A glutamate on a β-strand sits at the heart of this site on the glycine cleavage system H protein of Anaeromyxobacter dehalogenans, surrounded by hydrophobic patches and other acidic side chains. The binder was a 118-residue nanobody.

Target: MEIPEDLRYTREHEWARRKGSAIVVGITDFAQQQLGDVVYVELPDVGDPVKKGESFGVVESTKAVSELFAPISGKVIEVNDPLSDAPETINEDPYEEGWMITIEPSDPKDLEALMDAAAYKAFVEEQE

Starting nanobody: EVQLVESGGGVVQPGGSLRLSCAASGFTFRFAILAWYRQAAGIERELIASIIRSGSIDYVDSVKGRFTISRDNSENTMYLQMNSLRAEDTGLYYCARGELFLGPTIYWGQGTLVTVSS

Modelled complex:
Amino acid sequence: MEIPEDLRYTREHEWARRKGSAIVVGITDFAQQQLGDVVYVELPDVGDPVKKGESFGVVESTKAVSELFAPISGKVIEVNDPLSDAPETINEDPYEEGWMITIEPSDPKDLEALMDAAAYKAFVEEQE
Amino acid sequence: EVQLVESGGGVVQPGGSLRLSCAASGFTFRFAILAWYRQAAGIERELIASIIRSGSIDYVDSVKGRFTISRDNSENTMYLQMNSLRAEDTGLYYCARGELFLGPTIYWGQGTLVTVSS
Repeated sequence: MEIPEDLRYTREHEWARRKGSAIVVGITDFAQQQLGDVVYVELPDVGDPVKKGESFGVVESTKAVSELFAPISGKVIEVNDPLSDAPETINEDPYEEGWMITIEPSDPKDLEALMDAAAYKAFVEEQE
Repeated sequence: EVQLVESGGGVVQPGGSLRLSCAASGFTFRFAILAWYRQAAGIERELIASIIRSGSIDYVDSVKGRFTISRDNSENTMYLQMNSLRAEDTGLYYCARGELFLGPTIYWGQGTLVTVSS
């Protein structure tokens, strides 16, 4: 199970990466392992608002379905449109090609309230 | 605050129809995983229908063909159309925003009573 040190994490197993003034979001390696083979993803539109803790999308696998939760509030400025045709990319490369949305944050400091890699690792290990 | 408010219950004769509504607020409705449950007296609450999106709907066998779940994302409302009602359909009907695999805790409405009797 891979947990990159430079990312921030939610209790709902989303990761957040700083990219300039924007925040890139996806799901963790743990989440994709627990879901199994992803067959469908639905994401918001560019320009849509997102609010911390609210759904921004849905992911479905062969054995499960889960909502995707926004780690921070802001506006969607980019969506990984190719995922709709190749949702298995989320399983194959969850931290790079499997990115989902990019958010222009309402408050860039909100990222600092999320778990770092050590905290997320401890959280995941408590649930096993 | 997550709120789910059911309405549309009532008394109906066997073979009749009712349409239940679930008005939702406090969360992003478009992506929510939603369901209807029912509870007859002395029995545990049972899942009867679920809807993830328009194309991902599931029913238990006892209501399949008689009940139709739907959602209107523009009105933040889920519906249950109940046709060909039977006495055994009597119970308290709840809408729910449900945890499936990695999701949050299930949120329940207060329920709406459906009574099917002659």

Nothing was measured in the laboratory: every structure and outcome was computed. Numbering is sequential along each chain, with no antibody scheme.

That glutamate, target Glu67, initially met binder Arg97 and the backbone of binder Ile33. In CDR1, Phe31 lay across target residues 42–44 and 55–57. CDR2's Ile52 covered target Val58 and Val65, while CDR3's Phe101 and Leu102 reached the target helix bearing Ala31, Gln34 and Leu35.

## Mutant 1: L100S

With L100S in the binder, predicted affinity rose sharply. In CDR3, leucine had only grazed target Val65, whereas serine hydrogen-bonded to Ser66 and the Glu67 backbone. Binder residues 101 and 102 gained backbone hydrogen bonds too, suggesting that a smaller side chain let the loop settle against the strand. This became the current lead.

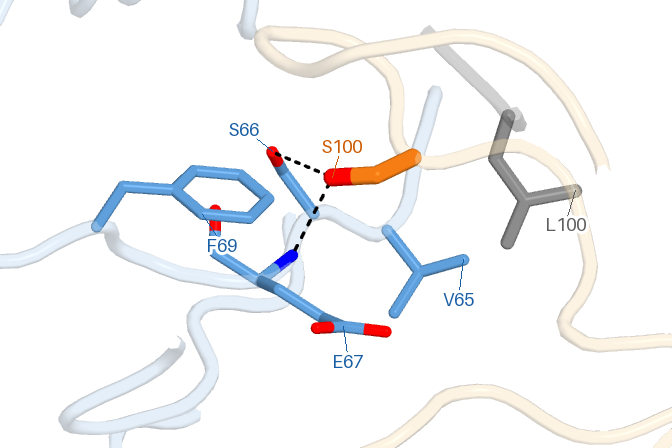
L100S beside target Val65, Ser66, Glu67 and Phe69, with the old side chain gray, the new orange and target residues blue. In every panel, a dashed line is a polar contact in that particular model; only those that persist from model to model count as bonds in the text.

## Mutant 2: A32N+L102N

The predicted effect of A32N+L102N was much weaker engagement. Binder Ala32 had scarcely reached target Glu67, but Leu102 had rested on target Ala31, Leu35 and Ser66. No reliable pose emerged. Lost hydrophobic packing is plausible, although either edit could be responsible.

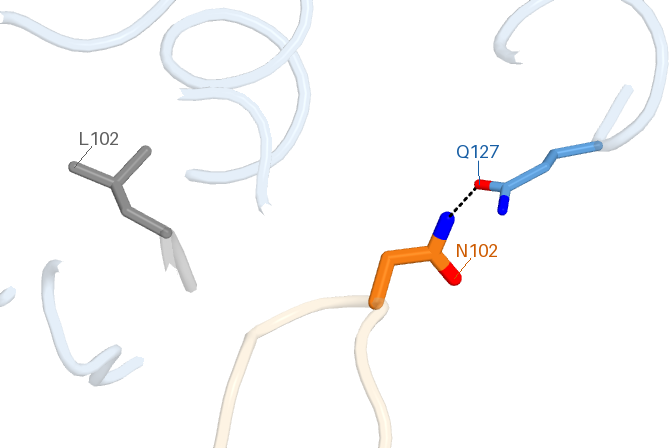
L102N near target Gln127, with the old binder laid onto the new pose.

## Mutant 3: I52F+S100R

I52F+S100R strongly disfavored modelled binding. Both the isoleucine on the target's valines and the serine bonded to its strand gave way to larger residues. Crowding seems likely, but the pose was too uncertain to tell.

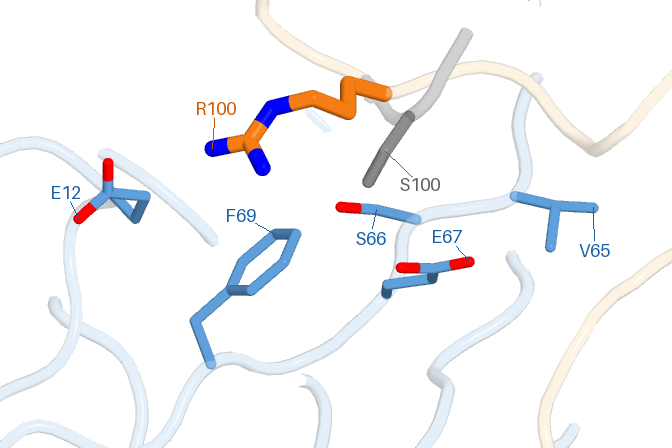
S100R with target Glu12, Ser66, Glu67 and Phe69.

## Mutant 4: P104W

P104W lowered predicted affinity greatly. The CDR3 proline had lain against target Phe69, and tryptophan gave no dependable pose. Added bulk or the loss of proline's backbone constraint may have upset the loop.

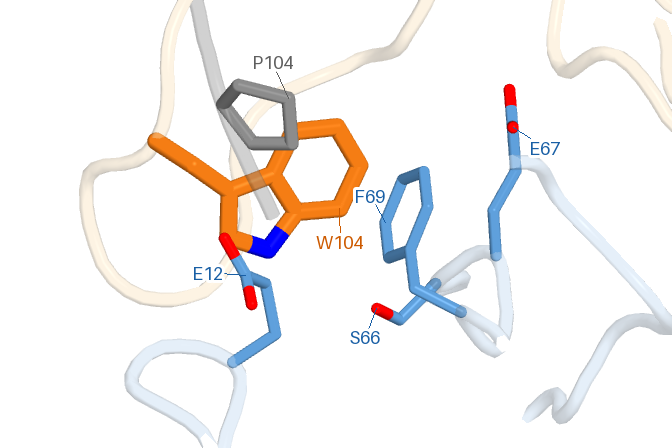
P104W with target Glu12, Ser66, Glu67 and Phe69.

## Mutant 5: I33W

I33W was predicted to leave the binder far inferior to the current lead. Isoleucine had fitted against target Val65, Ser66 and Glu67, where a broad, rigid indole probably lacked room. The complex could not be placed with confidence.

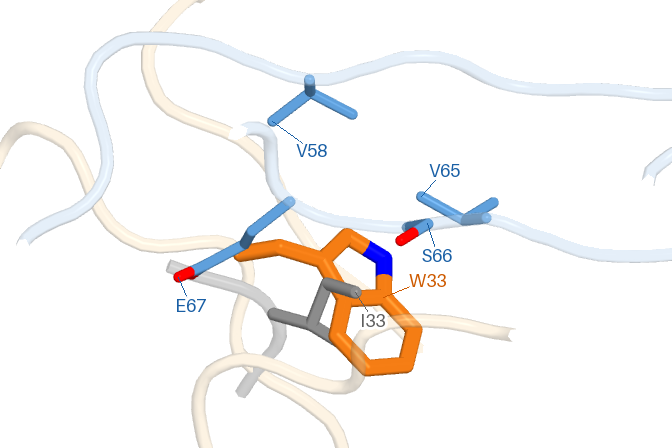
I33W with target Val58, Val65, Ser66 and Glu67.

## Mutant 6: G55R+G103N

When G55R+G103N went in, computed affinity rose. Neither glycine had offered much contact. Now CDR2's Arg55 formed a salt bridge with target Glu60, and CDR3's Asn103 leaned on target Glu12 and Phe69. Either could explain the gain, and both were carried forward.

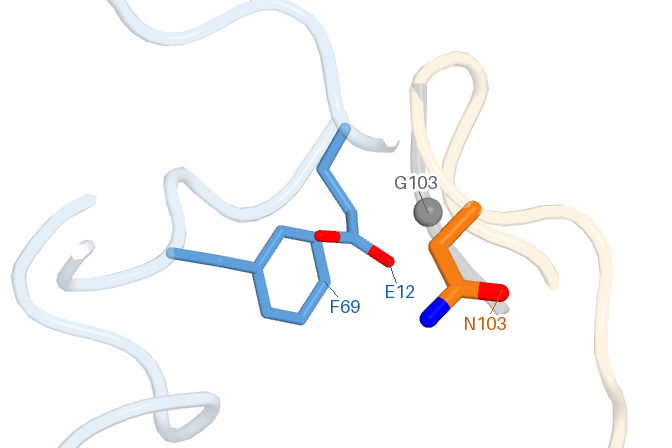
G103N with target Glu12 and Phe69.

## Mutant 7: F101T

Predicted engagement after F101T was comparable to the current lead's. Threonine lost the ring's contact with target Ala64 but retained Gln34, Leu35 and the backbone pairing with Val65. Its hydroxyl also bonded to the Val65 backbone, perhaps compensating. The edit was not kept.

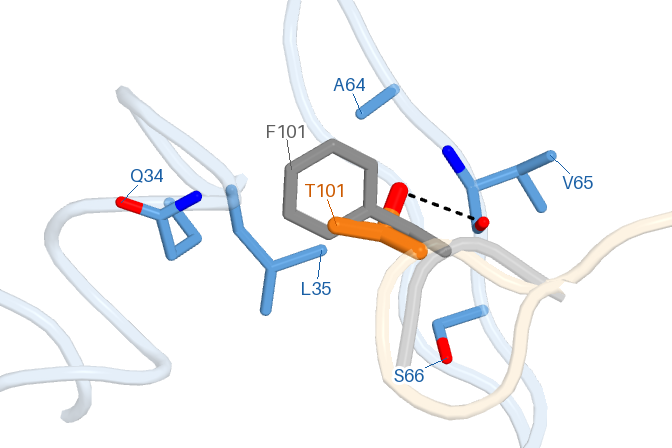
F101T with target Gln34, Leu35, Ala64 and Val65.

## Mutant 8: F101V

F101V disfavored computed binding. Valine held onto target Gln34, Ala64 and the Val65 backbone but lost Leu35 and the backbone bond to Ser66. Since the similarly sized threonine was tolerated, the missing hydroxyl or Leu35 contact may have mattered more than size.

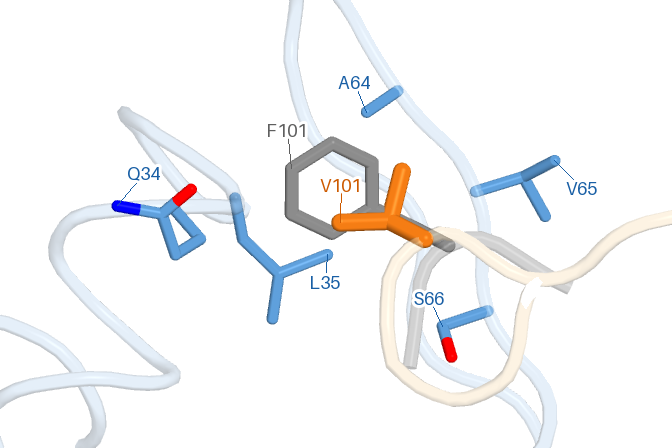
F101V with target Gln34, Leu35, Ala64 and Val65.

## Mutant 9: I33R+R53G

I33R+R53G left predicted affinity about unchanged. Binder Arg33 kept the backbone bond to target Glu67 without isoleucine's packing, and CDR2's Gly53 surrendered a salt bridge to target Glu42. The pose shifted: binder Ser54 found hydrogen bonds to target Tyr40 and Glu42, while binder Ser100 lost strand contacts. Gains and losses apparently cancelled, and the current lead stood.

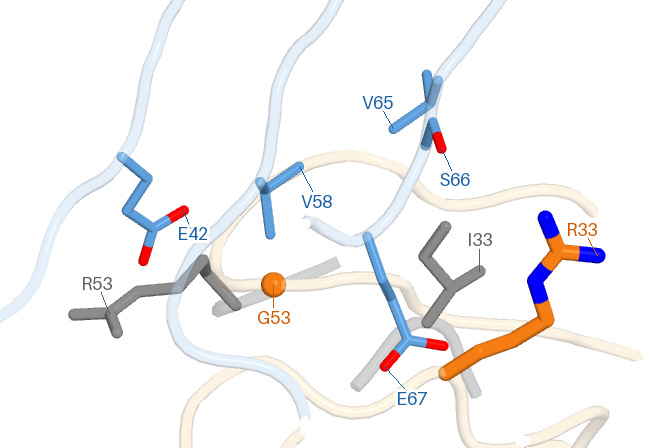
I33R+R53G with target Glu42, Val58, Val65 and Glu67.

## Mutant 10: F27N+S100W

In modelled binding, F27N+S100W was far inferior to the current lead. CDR1's Asn27 touched target Glu54 more closely than phenylalanine had. Binder Trp100 lay against target Glu12 and Phe69 but lacked serine's bond to the Glu67 backbone. Bulk at position 100 was again the suspect, though not isolated here.

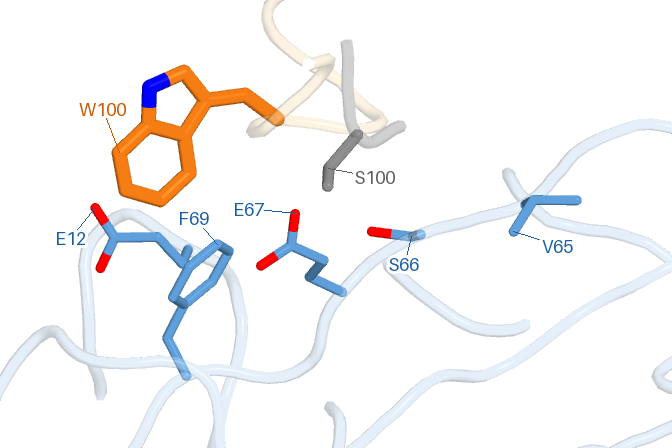
S100W with target Glu12, Ser66, Glu67 and Phe69.

## Mutant 11: R53G+L102F

With R53G+L102F in place, predicted affinity rose. Binder Leu102 had been touching target His13 and Ser66; phenylalanine spanned His13, Ala31, Gln34 and Leu35, plausibly filling the helix patch better. Removing binder Arg53 cost the salt bridge to target Glu42, which took hydrogen bonds from binder Ser54 instead. The pair shared the credit and joined the current lead.

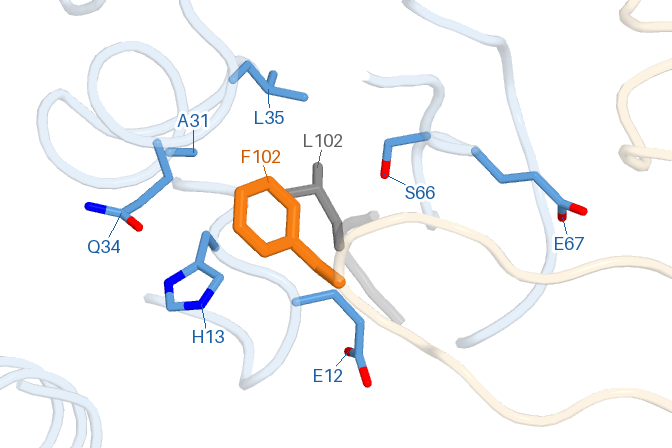
L102F with target His13, Ala31, Gln34 and Leu35.

## Mutant 12: I33R

The effect of I33R alone was improved predicted engagement. Arginine again kept the backbone bond to target Glu67 and shed isoleucine's packing, while binder Ser56 gained contacts with target Glu60 and Val65. A flexible cation may suit this acidic surface, but it made no salt bridge, so the contacts explain little. The edit was retained.

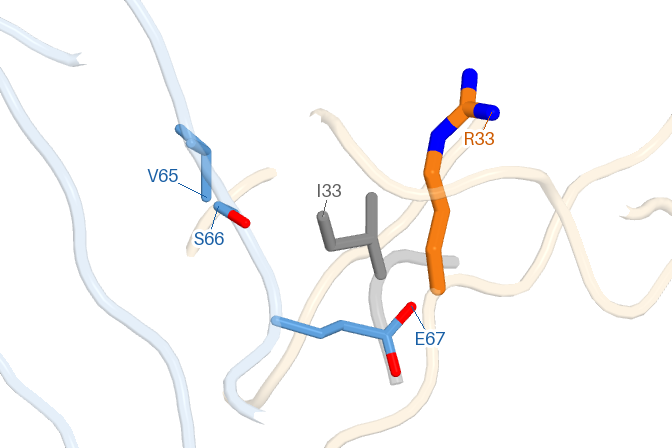
I33R with target Val65, Ser66 and Glu67.

## Mutant 13: I52V+F102Q

I52V+F102Q disfavored modelled binding. Binder Val52 still covered target Val58 and Val65. Binder Gln102, however, abandoned the helix patch for hydrogen bonds with target Glu12 and Gly53. Losing the aromatic packing is the likelier cause, though the edits were not separated.

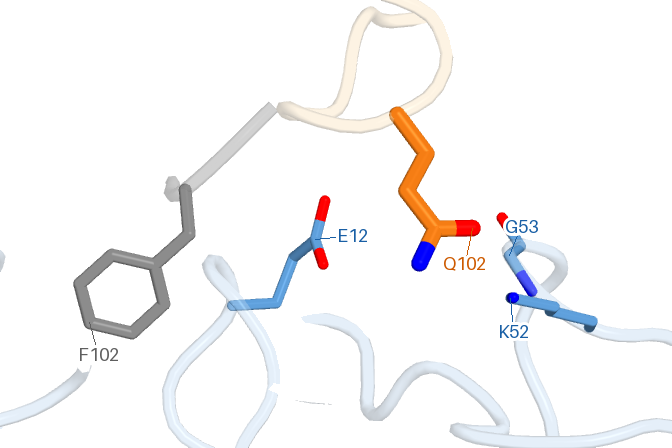
F102Q with target Glu12, Lys52 and Gly53, the old binder laid onto the new pose.

## Mutant 14: F31W+I52R

F31W+I52R cut predicted affinity steeply. Binder Trp31 preserved most of phenylalanine's footprint, missing target Pro44, whereas Arg52 let go of the target's valines and found no stable partner. A charge probably suited that nonpolar patch poorly, though the larger ring may also have contributed.

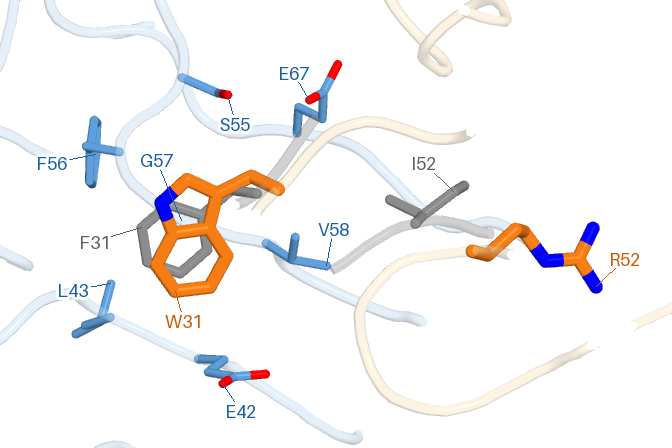
F31W+I52R with target Glu42, Leu43, Phe56 and Val58.

## Mutant 15: F31K+I52M

F31K+I52M was expected to bind far worse than the current lead. Binder Lys31 gained a salt bridge to target Glu42 but lost Leu43, Pro44 and Val58, and nearby binder Thr28 released target Glu54. Binder Met52 kept the valines and added target Ser66 and Glu67. The new contacts apparently could not repay CDR1's losses.

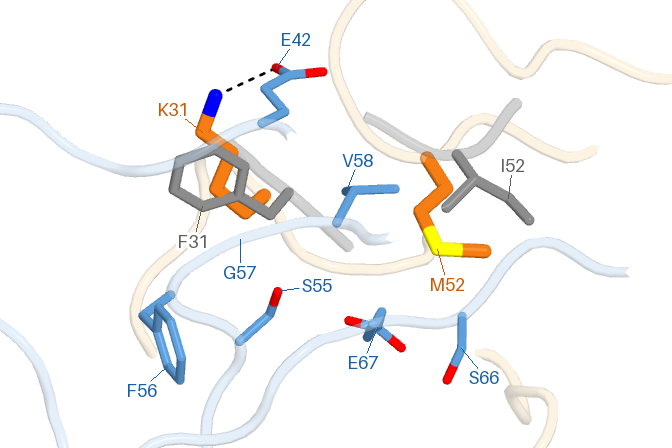
F31K+I52M with target Glu42, Phe56, Val58 and Glu67.

## Mutant 16: T28Y

When T28Y went into CDR1, predicted affinity held. Tyrosine lost threonine's side-chain hydrogen bond to target Glu54 but kept the backbone bond and packing, suggesting that the lost bond was dispensable. Threonine stayed.

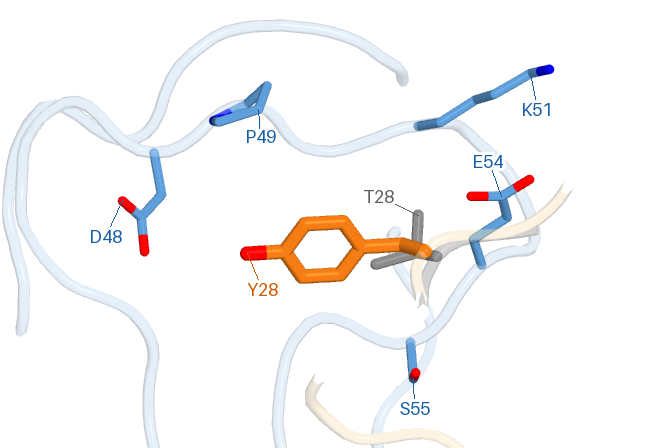
T28Y with target Asp48, Lys51 and Glu54.

## Mutant 17: S54E+E99P

Computed engagement improved slightly with S54E+E99P. The binder's new Glu54 kept a backbone bond to target Glu42 and replaced serine's side-chain bond with packing. Neither residue at binder position 99 made lasting contact. Proline might stiffen CDR3, but the contacts offer no clear explanation. Both edits were kept.

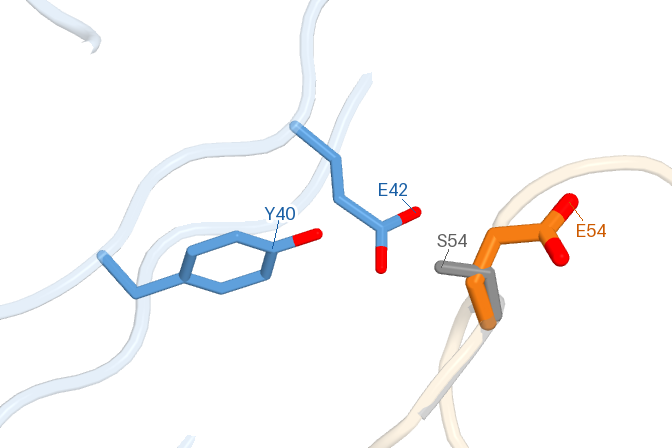
S54E with target Tyr40 and Glu42.

## What the target wants

The best design was mutant 17, carrying I33R+R53G+S54E+G55R+E99P+L100S+L102F+G103N. It ranked far above the start, with a confidently predicted interface.

Final nanobody: EVQLVESGGGVVQPGGSLRLSCAASGFTFRFARLAWYRQAAGIERELIASIIGERSIDYVDSVKGRFTISRDNSENTMYLQMNSLRAEDTGLYYCARGPSFFNPTIYWGQGTLVTVSS

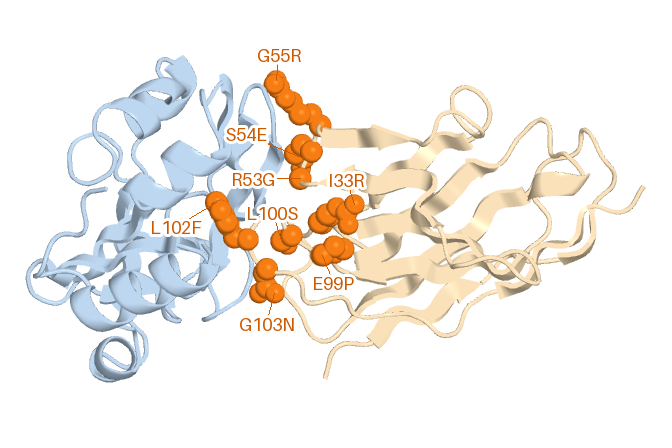
The final complex, target pale blue and binder pale orange, with side chains that differ from the start as orange spheres.

The predictions most clearly favored a small, hydrogen-bonding serine at binder position 100, against the target's Glu67 strand. Around it they favored hydrophobic cover, judging from paired edits: binder Phe31 across the target's 42–44 and 55–58 segments, Ile52 on its valines, and Phe102 on its helix. Binder position 101 accepted phenylalanine or threonine, but valine less well.

The target's acidic residues were met by arginines: binder Arg30 with Asp45 and Asp48, Arg55 with Glu60, and Arg97 with Glu67. Arginine also helped at binder position 33 once Gly53 and Phe102 were present.

The predictions argued against bulk at binder position 100 and tryptophan at 33 or 104. Less directly, they argued against polar or charged replacements at 31, 52 and 102, even where these offered a new hydrogen bond or salt bridge.